# Designing a nanobody against a Cyanophyceae coiled coil domain-containing protein

Target: MNMPTETKQAYQEKVKAQLDKLNAQIDELKAKADQAKADASVEFNTKLEELYTRRDAAQAKFAEMQQASEDAWHEIREGFENAWNELGKAFENAQRQFGQ

Starting nanobody, numbered sequentially along the chain: QVQLVESGGGLVQAGGSLRLSCAASGFTYSIQITAWYRQAPGKEREWVAAINVGDGTTRYADSVKGRFTISRDNAKNTVYLQMNSLKPEDTAVYYCNVEALNRAGILYFYWGQGTQVTVSA

The predicted pose of the binder on its target:
């Protein structure tokens, strides 16, 4: 059961675990894209590039939050969570390419 | 469309009570955690209370333990914050925050727009 987040450290540990999980799922999608037919591979690679762009944006926001003080990090958190939600939606969009 | 709507804020004298609501609609994902945060003018947003909406487990910030109670009505997708023995230092905009899990195990985060609570001396 995920517990409510009370501290910056607990939140960062939860987010790190989520990032590790998503990165593994992205690696799986890339492997499937590499095995796809040529036309489908182009479409999959376009979705993967969007996914990588979103991941890099979310990771940059996460790094910014890690640098924030214990007292200030909640204000940065909202920007990170927006970027994280965009990454999740990009992942779901890319995943639909494999649900044929 | 996902929406979180807080309500129940207002002006109350010290020692009084208010009940806040956070109503969720449009969620196709499984809501896991609902939390209340508050932010007074010129101060940082601080965590107040949280509930795991699946098993009912609750947690509270030390500053509100014994005075505030978080609860759920899963049939209405609504979480409540009962605030008793209110003090002027409880004056803030109160926000709800939702963590929801999709089928792939990825969390999504949502914030409401906030509801003002003002406690007069």
């Amino acid at each position: 059961m995920n517990m409510p987040t009370e501290t910056k450290q607990a939140y960062q540990e939860k987010v790190k675990a989520q990032l590790d999980k998503l990165n593994a799922q992205i690696d799986e999608l890339k492997a499937k894209a590499d095995q796809a037919k040529a036309d489908a591979s182009v479409e999959f690679n376009t979705k993967l590039e969007e996914l990588y762009t979103r991941r890099d944006a979310a990771q940059a926001k996460f790094a910014e939050m890690q640098q924030a003080s214990e007292d200030a990090w909640h204000e940065i958190r909202e920007g990170f969570e927006n970027a994280w939600n965009e990454l999740g939606k990009a992942f779901e969009n890319a995943q639909r390419q494999f649900g044929q | 469309q996902v929406q979180l709507v807080e309500s129940g804020g207002g002006l109350v004298q010290a020692g009084g009570s208010l009940r806040l609501s956070c109503a969720a609609s449009g969620f196709t994902y499984s809501i896991q955690i609902t939390a209340w945060y508050r932010q007074a003018p010129g101060k940082e947003r601080e965590w107040v209370a949280a509930i795991n909406v699946g098993d009912g487990t609750t947690r509270y910030a030390d500053s509100v333990k014994g005075r505030f109670t978080i609860s759920r009505d899963n049939a209405k997708n609504t979480v409540y914050l009962q605030m008793n023995s209110l003090k002027p230092e409880d004056t803030a905009v109160y926000y709800c925050n939702v963590e929801a899990l999709n089928r792939a195990g990825i969390l999504y985060f949502y914030w409401g727009q906030g509801t003002q609570v003002t406690v007069s001396a």

The structures and the effects of each change are computer predictions, not measurements.

## 1. Binder positions 105 and 106

Problem: Estimate whether p.Gly105Gln with p.Ile106Thr improves, impairs or maintains binding.

Solution: The pair likely impairs it. In the binder's CDR3 loop, Ile106 rests against target Leu22 and Trp84, whereas the smaller, polar Thr only grazes target Gln18, Lys21 and Gln25. Losing hydrophobic contact may outweigh Gln105's added backbone hydrogen bond to target Gln18.

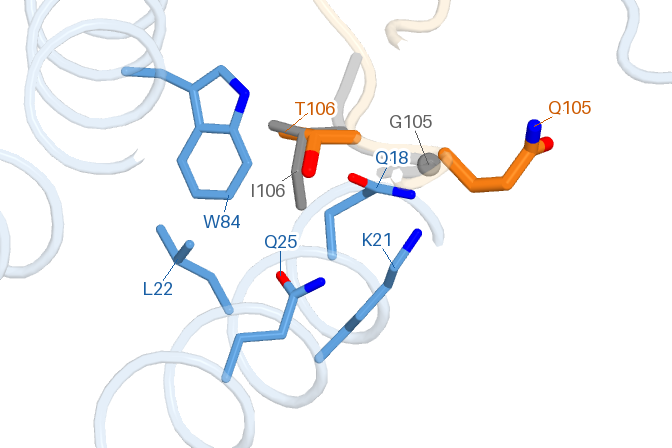
Changes p.Ile106Thr and p.Gly105Gln near target Lys21, Leu22 and Trp84, with old side chains gray, new ones orange and target residues blue. Each close-up shows one of several predicted models, with close polar atoms joined by dashes; the text counts only contacts that most of the models share.

## 2. Binder positions 52 and 105

Problem: Rate p.Asn52Tyr with p.Gly105Gln: helps, hurts or neutral?

Solution: Predicted neutral. In CDR2, Tyr52 reaches target Asn2, Met3 and Pro4, where Asn had no stable contact, but binder Arg59 loses target Met3. Gln105 keeps glycine's backbone bond to target Lys21. Its apparent tolerance here points to Thr106 as the previous variant's problem.

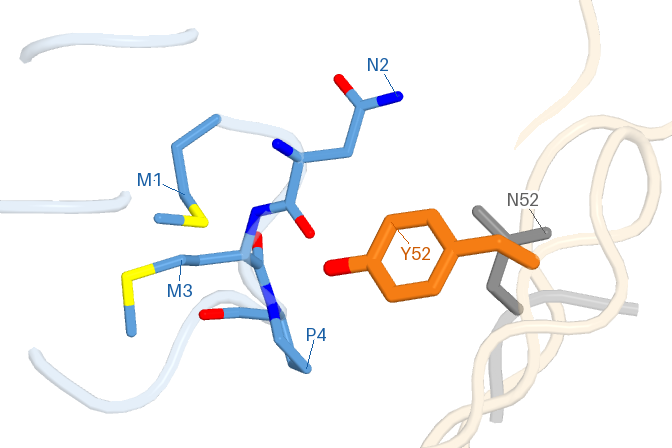
Change p.Asn52Tyr beside target Asn2, Met3 and Pro4.

## 3. Binder positions 97 and 105

Problem: With p.Asn97Asp and p.Gly105Ala as the only differences from the best design so far, the parent, would binding stay the same?

Solution: No, it is expected to decrease. Asn97 only skims target Arg77 and Glu81. Asp forms a salt bridge with the former but brings negative charge near the latter. Ala105 loses the backbone bond to target Lys21, and binder Ile106 leaves target Trp84. Either change could be responsible.

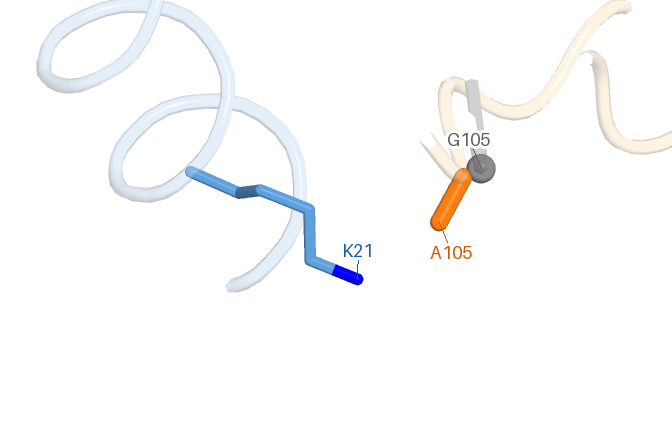
Change p.Gly105Ala near target Lys21.

## 4. Binder position 106

Problem: Is p.Ile106Leu likely to improve, impair or maintain binding?

Solution: It likely improves it, and this variant becomes the parent. Leu keeps target Leu22 and trades target Trp84 for Lys21. Branching farther from the backbone than Ile, it may fit better against Leu22 and the lysine's hydrocarbon stem.

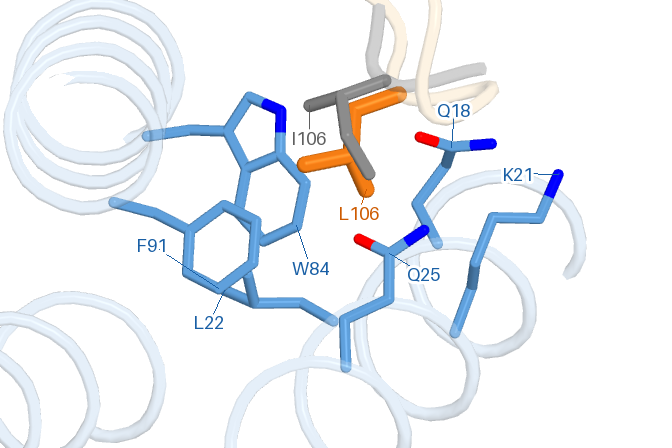
Change p.Ile106Leu among target Lys21, Leu22 and Trp84.

## 5. Binder position 29

Problem: Does p.Tyr29Trp help, hurt or make no difference?

Solution: It is predicted to hurt. In CDR1, Tyr29 lies against target Glu92 and hydrogen-bonds to it. Trp hardly reaches that residue, perhaps because its bulkier ring fits poorly.

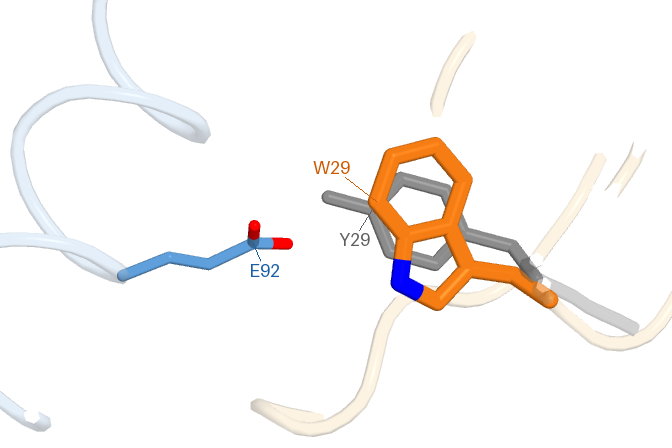
Change p.Tyr29Trp near target Glu92.

## 6. Binder positions 29 and 101

Problem: If only p.Tyr29Leu and p.Leu101Gln set a variant apart from the parent, would binding hold steady?

Solution: Yes, predicted binding is about the same. Leu29 gives up target Glu92, and binder Ala104 loses its backbone bond to target Gln25. CDR3 position 101 makes no lasting contact either way. Unless Gln101 compensates, Tyr29's hydrogen bond seems dispensable, so its loss alone probably doesn't explain the Trp result.

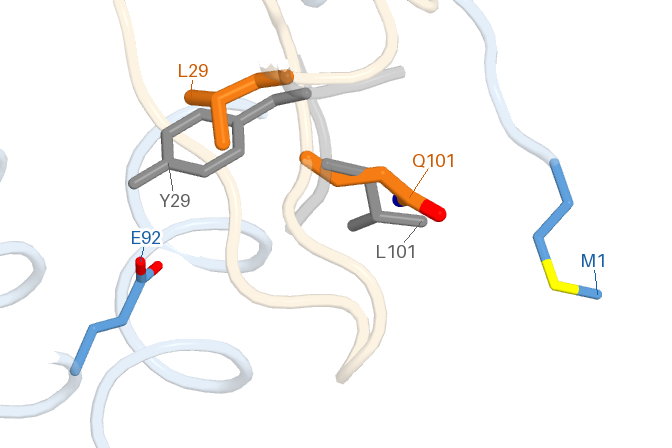
Changes p.Tyr29Leu and p.Leu101Gln with target Met1 and Glu92.

## 7. Binder position 109

Problem: Estimate the effect of p.Phe109Ser on binding.

Solution: It likely impairs binding severely. Phe109 in CDR3 presses against target Glu81 and Trp84, and its backbone hydrogen-bonds to target Asn85. With Ser, no reliable bound arrangement emerges, suggesting that the large ring anchors the loop.

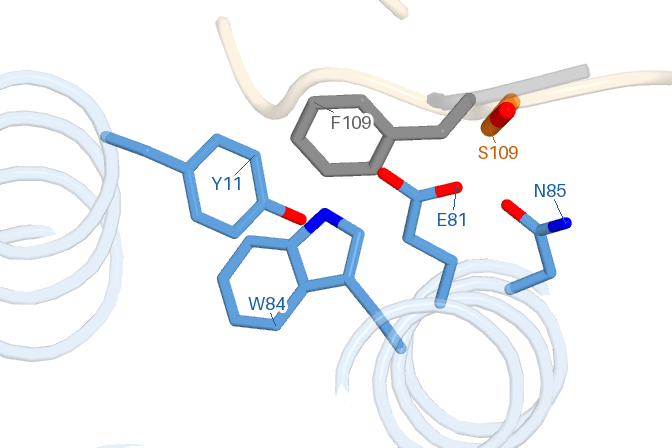
Change p.Phe109Ser beside target Glu81, Trp84 and Asn85.

## 8. Binder positions 33 and 107

Problem: Rate p.Ile33Asn with p.Leu107Phe: helpful, harmful or neutral?

Solution: Very harmful, by prediction. Phe107 preserves Leu's contacts with target Lys14, Gln18 and Trp84. In CDR1, polar Asn loses Ile33's hold on target Met3 and Pro4, and binder Arg59 also leaves Met3. That makes Asn33 the likelier cause, though neither change is tested alone.

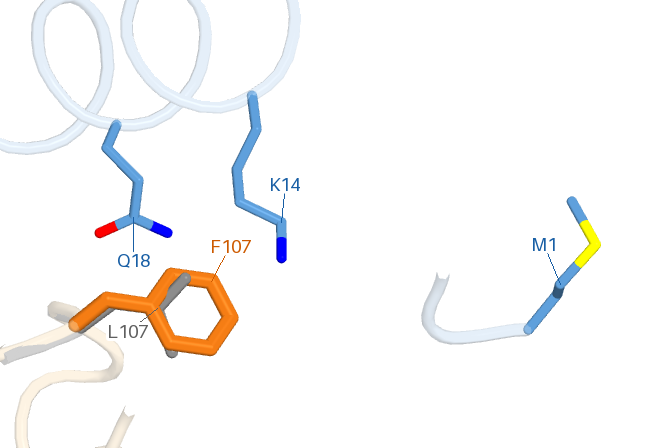
Change p.Leu107Phe beside target Lys14 and Gln18.

## 9. Binder positions 101 and 108

Problem: With just p.Leu101Ala and p.Tyr108Phe, would binding remain the same?

Solution: No, it is predicted to increase, and both changes carry forward. Phe108 stays against target Asn85 and Gly88 but loses Tyr's hydrogen bonds to target Gly88, Lys89 and Glu92. Position 101 remains out of contact. Elsewhere, binder Ala35 and Glu99 settle against target Pro4 and Lys14 respectively, while binder Gly105 loses its bond to target Lys21. These shifts don't clearly explain the gain or credit either change.

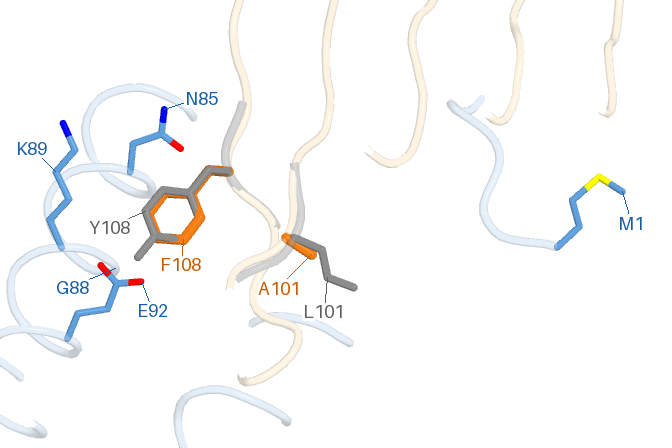
Changes p.Tyr108Phe and p.Leu101Ala with target Asn85, Gly88, Lys89 and Glu92.

## 10. Binder positions 50 and 108

Problem: Should p.Ala50Leu with p.Phe108Pro improve, impair or maintain binding?

Solution: The pair likely impairs it greatly, leaving no convincing modelled complex. Leu may crowd target Pro4, which the small Ala50 of CDR2 touches. Pro removes the ring lying over target Asn85 and Gly88 and constrains the backbone. Either could be enough.

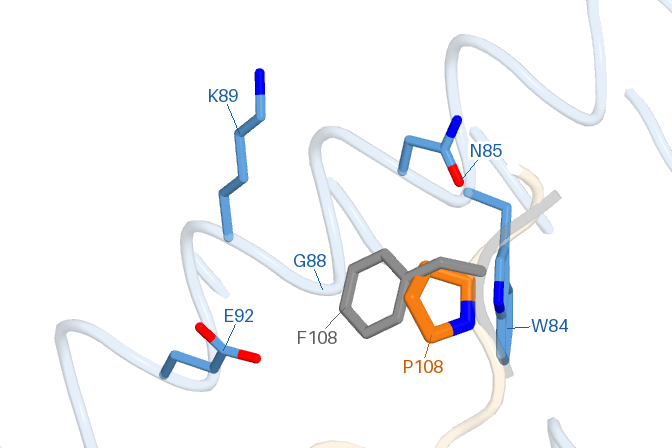
Change p.Phe108Pro near target Asn85 and Gly88.

## 11. Binder positions 103 and 104

Problem: Do p.Arg103Ser and p.Ala104Gly together help, hurt or leave binding unchanged?

Solution: They are predicted to help, and both join the parent. CDR3 position 103 has no stable contact before or after, and Gly104 keeps Ala's backbone bond to target Gln25. Binder framework residue Arg45 gains a salt bridge with target Glu78. A more flexible loop may let the nanobody settle differently, though the local contacts don't show why.

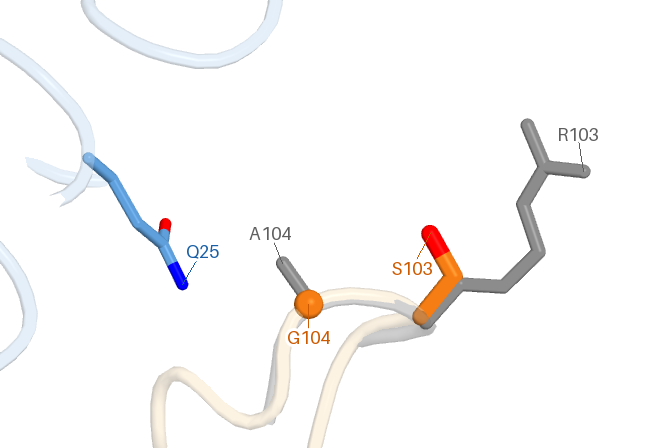
Changes p.Ala104Gly and p.Arg103Ser with target Gln25.

## 12. Binder position 52

Problem: If p.Asn52Asp were the only difference from the parent, would binding remain the same?

Solution: Yes, it is expected to stay about level. Asn52 now leans on target Met3, whereas Asp only brushes target Met1 and Met3. This contact apparently contributes little.

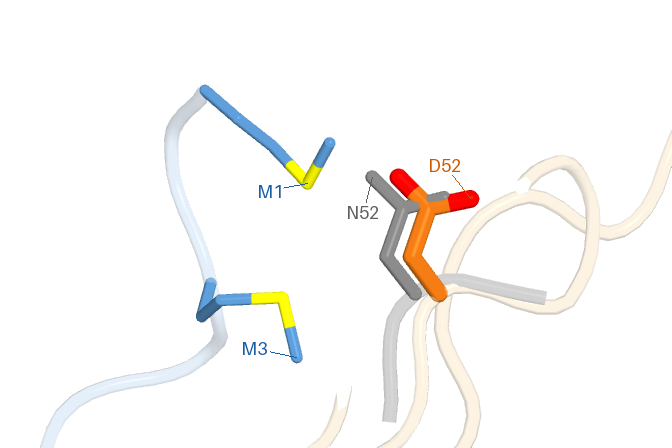
Change p.Asn52Asp near target Met1 and Met3.

## 13. Binder positions 51 and 99

Problem: Estimate how p.Ile51Tyr with p.Glu99Tyr affects binding.

Solution: The pair likely impairs it sharply. CDR2 position 51 only skims target Met3 either way. In CDR3, Tyr99 touches target Pro4 and hydrogen-bonds to target Arg77, but forfeits Glu's salt bridge with target Lys14. The lost charge pairing is a plausible cause, though Tyr51 could also disturb the nanobody's fold.

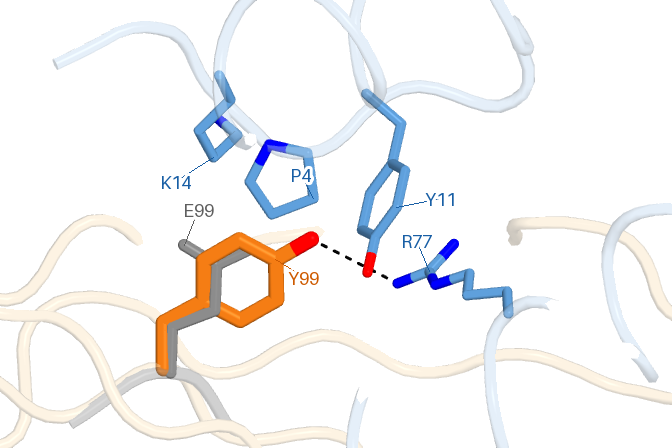
Change p.Glu99Tyr among target Pro4, Lys14 and Arg77.

## 14. Binder positions 104 and 109

Problem: Rate p.Gly104Asp with p.Phe109Ser: helps, hurts or neutral?

Solution: Predicted to hurt badly. The parent's Gly104 bonds to target Gln25 and its Phe109 meets target Glu81 and Trp84, but this variant cannot be placed with confidence. Ser109 alone had the same effect earlier, so we learn little about Asp104.

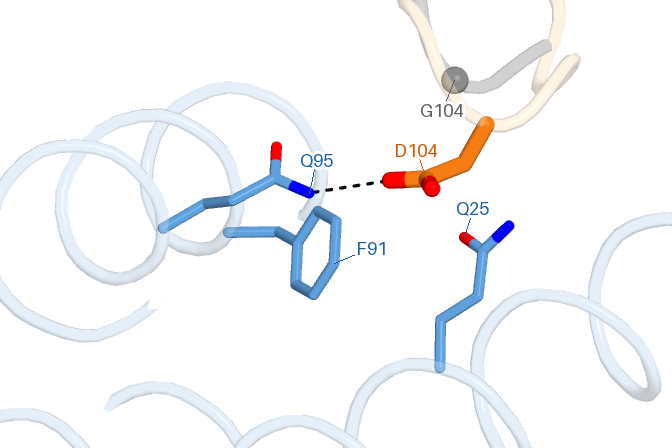
Change p.Gly104Asp near target Gln25, Phe91 and Gln95.

## 15. Binder position 106

Problem: Would binding stay the same with p.Leu106Val alone?

Solution: No, it is predicted to fall steeply. Val keeps target Lys21 and Leu22 and adds Trp84. However, binder Asn102 and Gly105 lose hydrogen bonds to target Glu92 and Gln18 respectively, and binder Glu99 sits less snugly against target Lys14. The shorter side chain may pull the loop out of position.

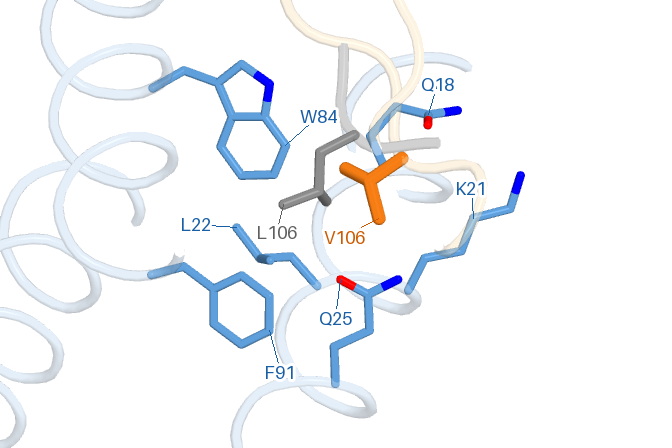
Change p.Leu106Val among target Lys21, Leu22 and Trp84.

## 16. Binder positions 32 and 52

Problem: Is p.Gln32Leu with p.Asn52Asp likely to improve, impair or maintain binding?

Solution: The pair likely maintains it. CDR1 position 32 has no lasting contact either way, and Asp52 again loosens the hold on target Met3. Binder Leu106 gains target Phe91, while binder Glu44 nears the like-charged target Asp71, with no evident net effect.

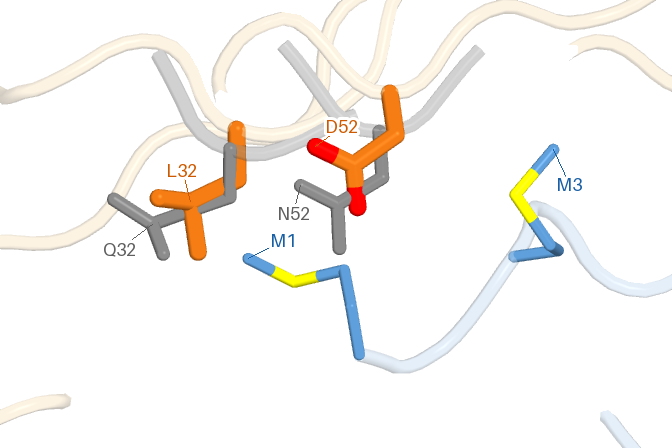
Changes p.Asn52Asp and p.Gln32Leu with target Met1 and Met3.

## 17. Binder positions 108 and 109

Problem: Are p.Phe108Leu and p.Phe109Gly together helpful, harmful or neutral?

Solution: They are predicted to be very harmful, with no dependable bound structure. The variant removes both rings that cover target Glu81, Trp84, Asn85 and Gly88. Given the Ser109 result, Gly109 may suffice to explain this, leaving Leu108's effect unknown.

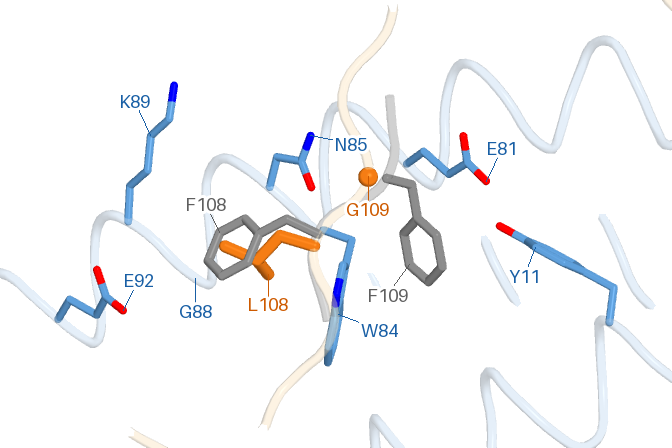
Changes p.Phe108Leu and p.Phe109Gly beside target Glu81, Trp84, Asn85 and Gly88.

## The resulting design

Variant 11 is the best overall, carrying p.Leu101Ala, p.Arg103Ser, p.Ala104Gly, p.Ile106Leu and p.Tyr108Phe. Its interface is confidently modelled, and its predicted binding is far better than the starting nanobody's.

Final sequence: QVQLVESGGGLVQAGGSLRLSCAASGFTYSIQITAWYRQAPGKEREWVAAINVGDGTTRYADSVKGRFTISRDNAKNTVYLQMNSLKPEDTAVYYCNVEAANSGGLLFFYWGQGTQVTVSA

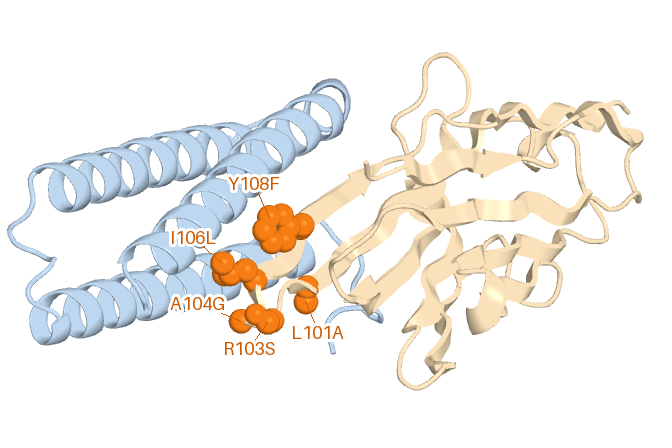
The final complex, with the target pale blue, the binder pale orange and side chains that differ from the start as orange spheres.

## What this target wants

The predictions favor a hydrophobic stretch of CDR3 laid against the target's helices. The clearest preferences are Phe109 against target Glu81 and Trp84, and Leu106, ahead of Ile or Val, against target Lys21 and Leu22. Between them, binder Leu107 meets target Lys14 and Gln18, and Phe108 covers target Asn85 and Gly88 with no apparent need for a hydroxyl.

Evidence from paired changes also favors an acidic binder residue 99 opposite target Lys14, a hydrophobic residue 33 by target Met3, and small residues at 101, 103 and 104. Binder positions 32 and 52 look tolerant.

The predictions argue against small side chains at binder position 109, Val or Thr at 106, and Trp at 29. Pro108, Leu50, Tyr51 and Asp97 are suspect too, though each appears only alongside another change.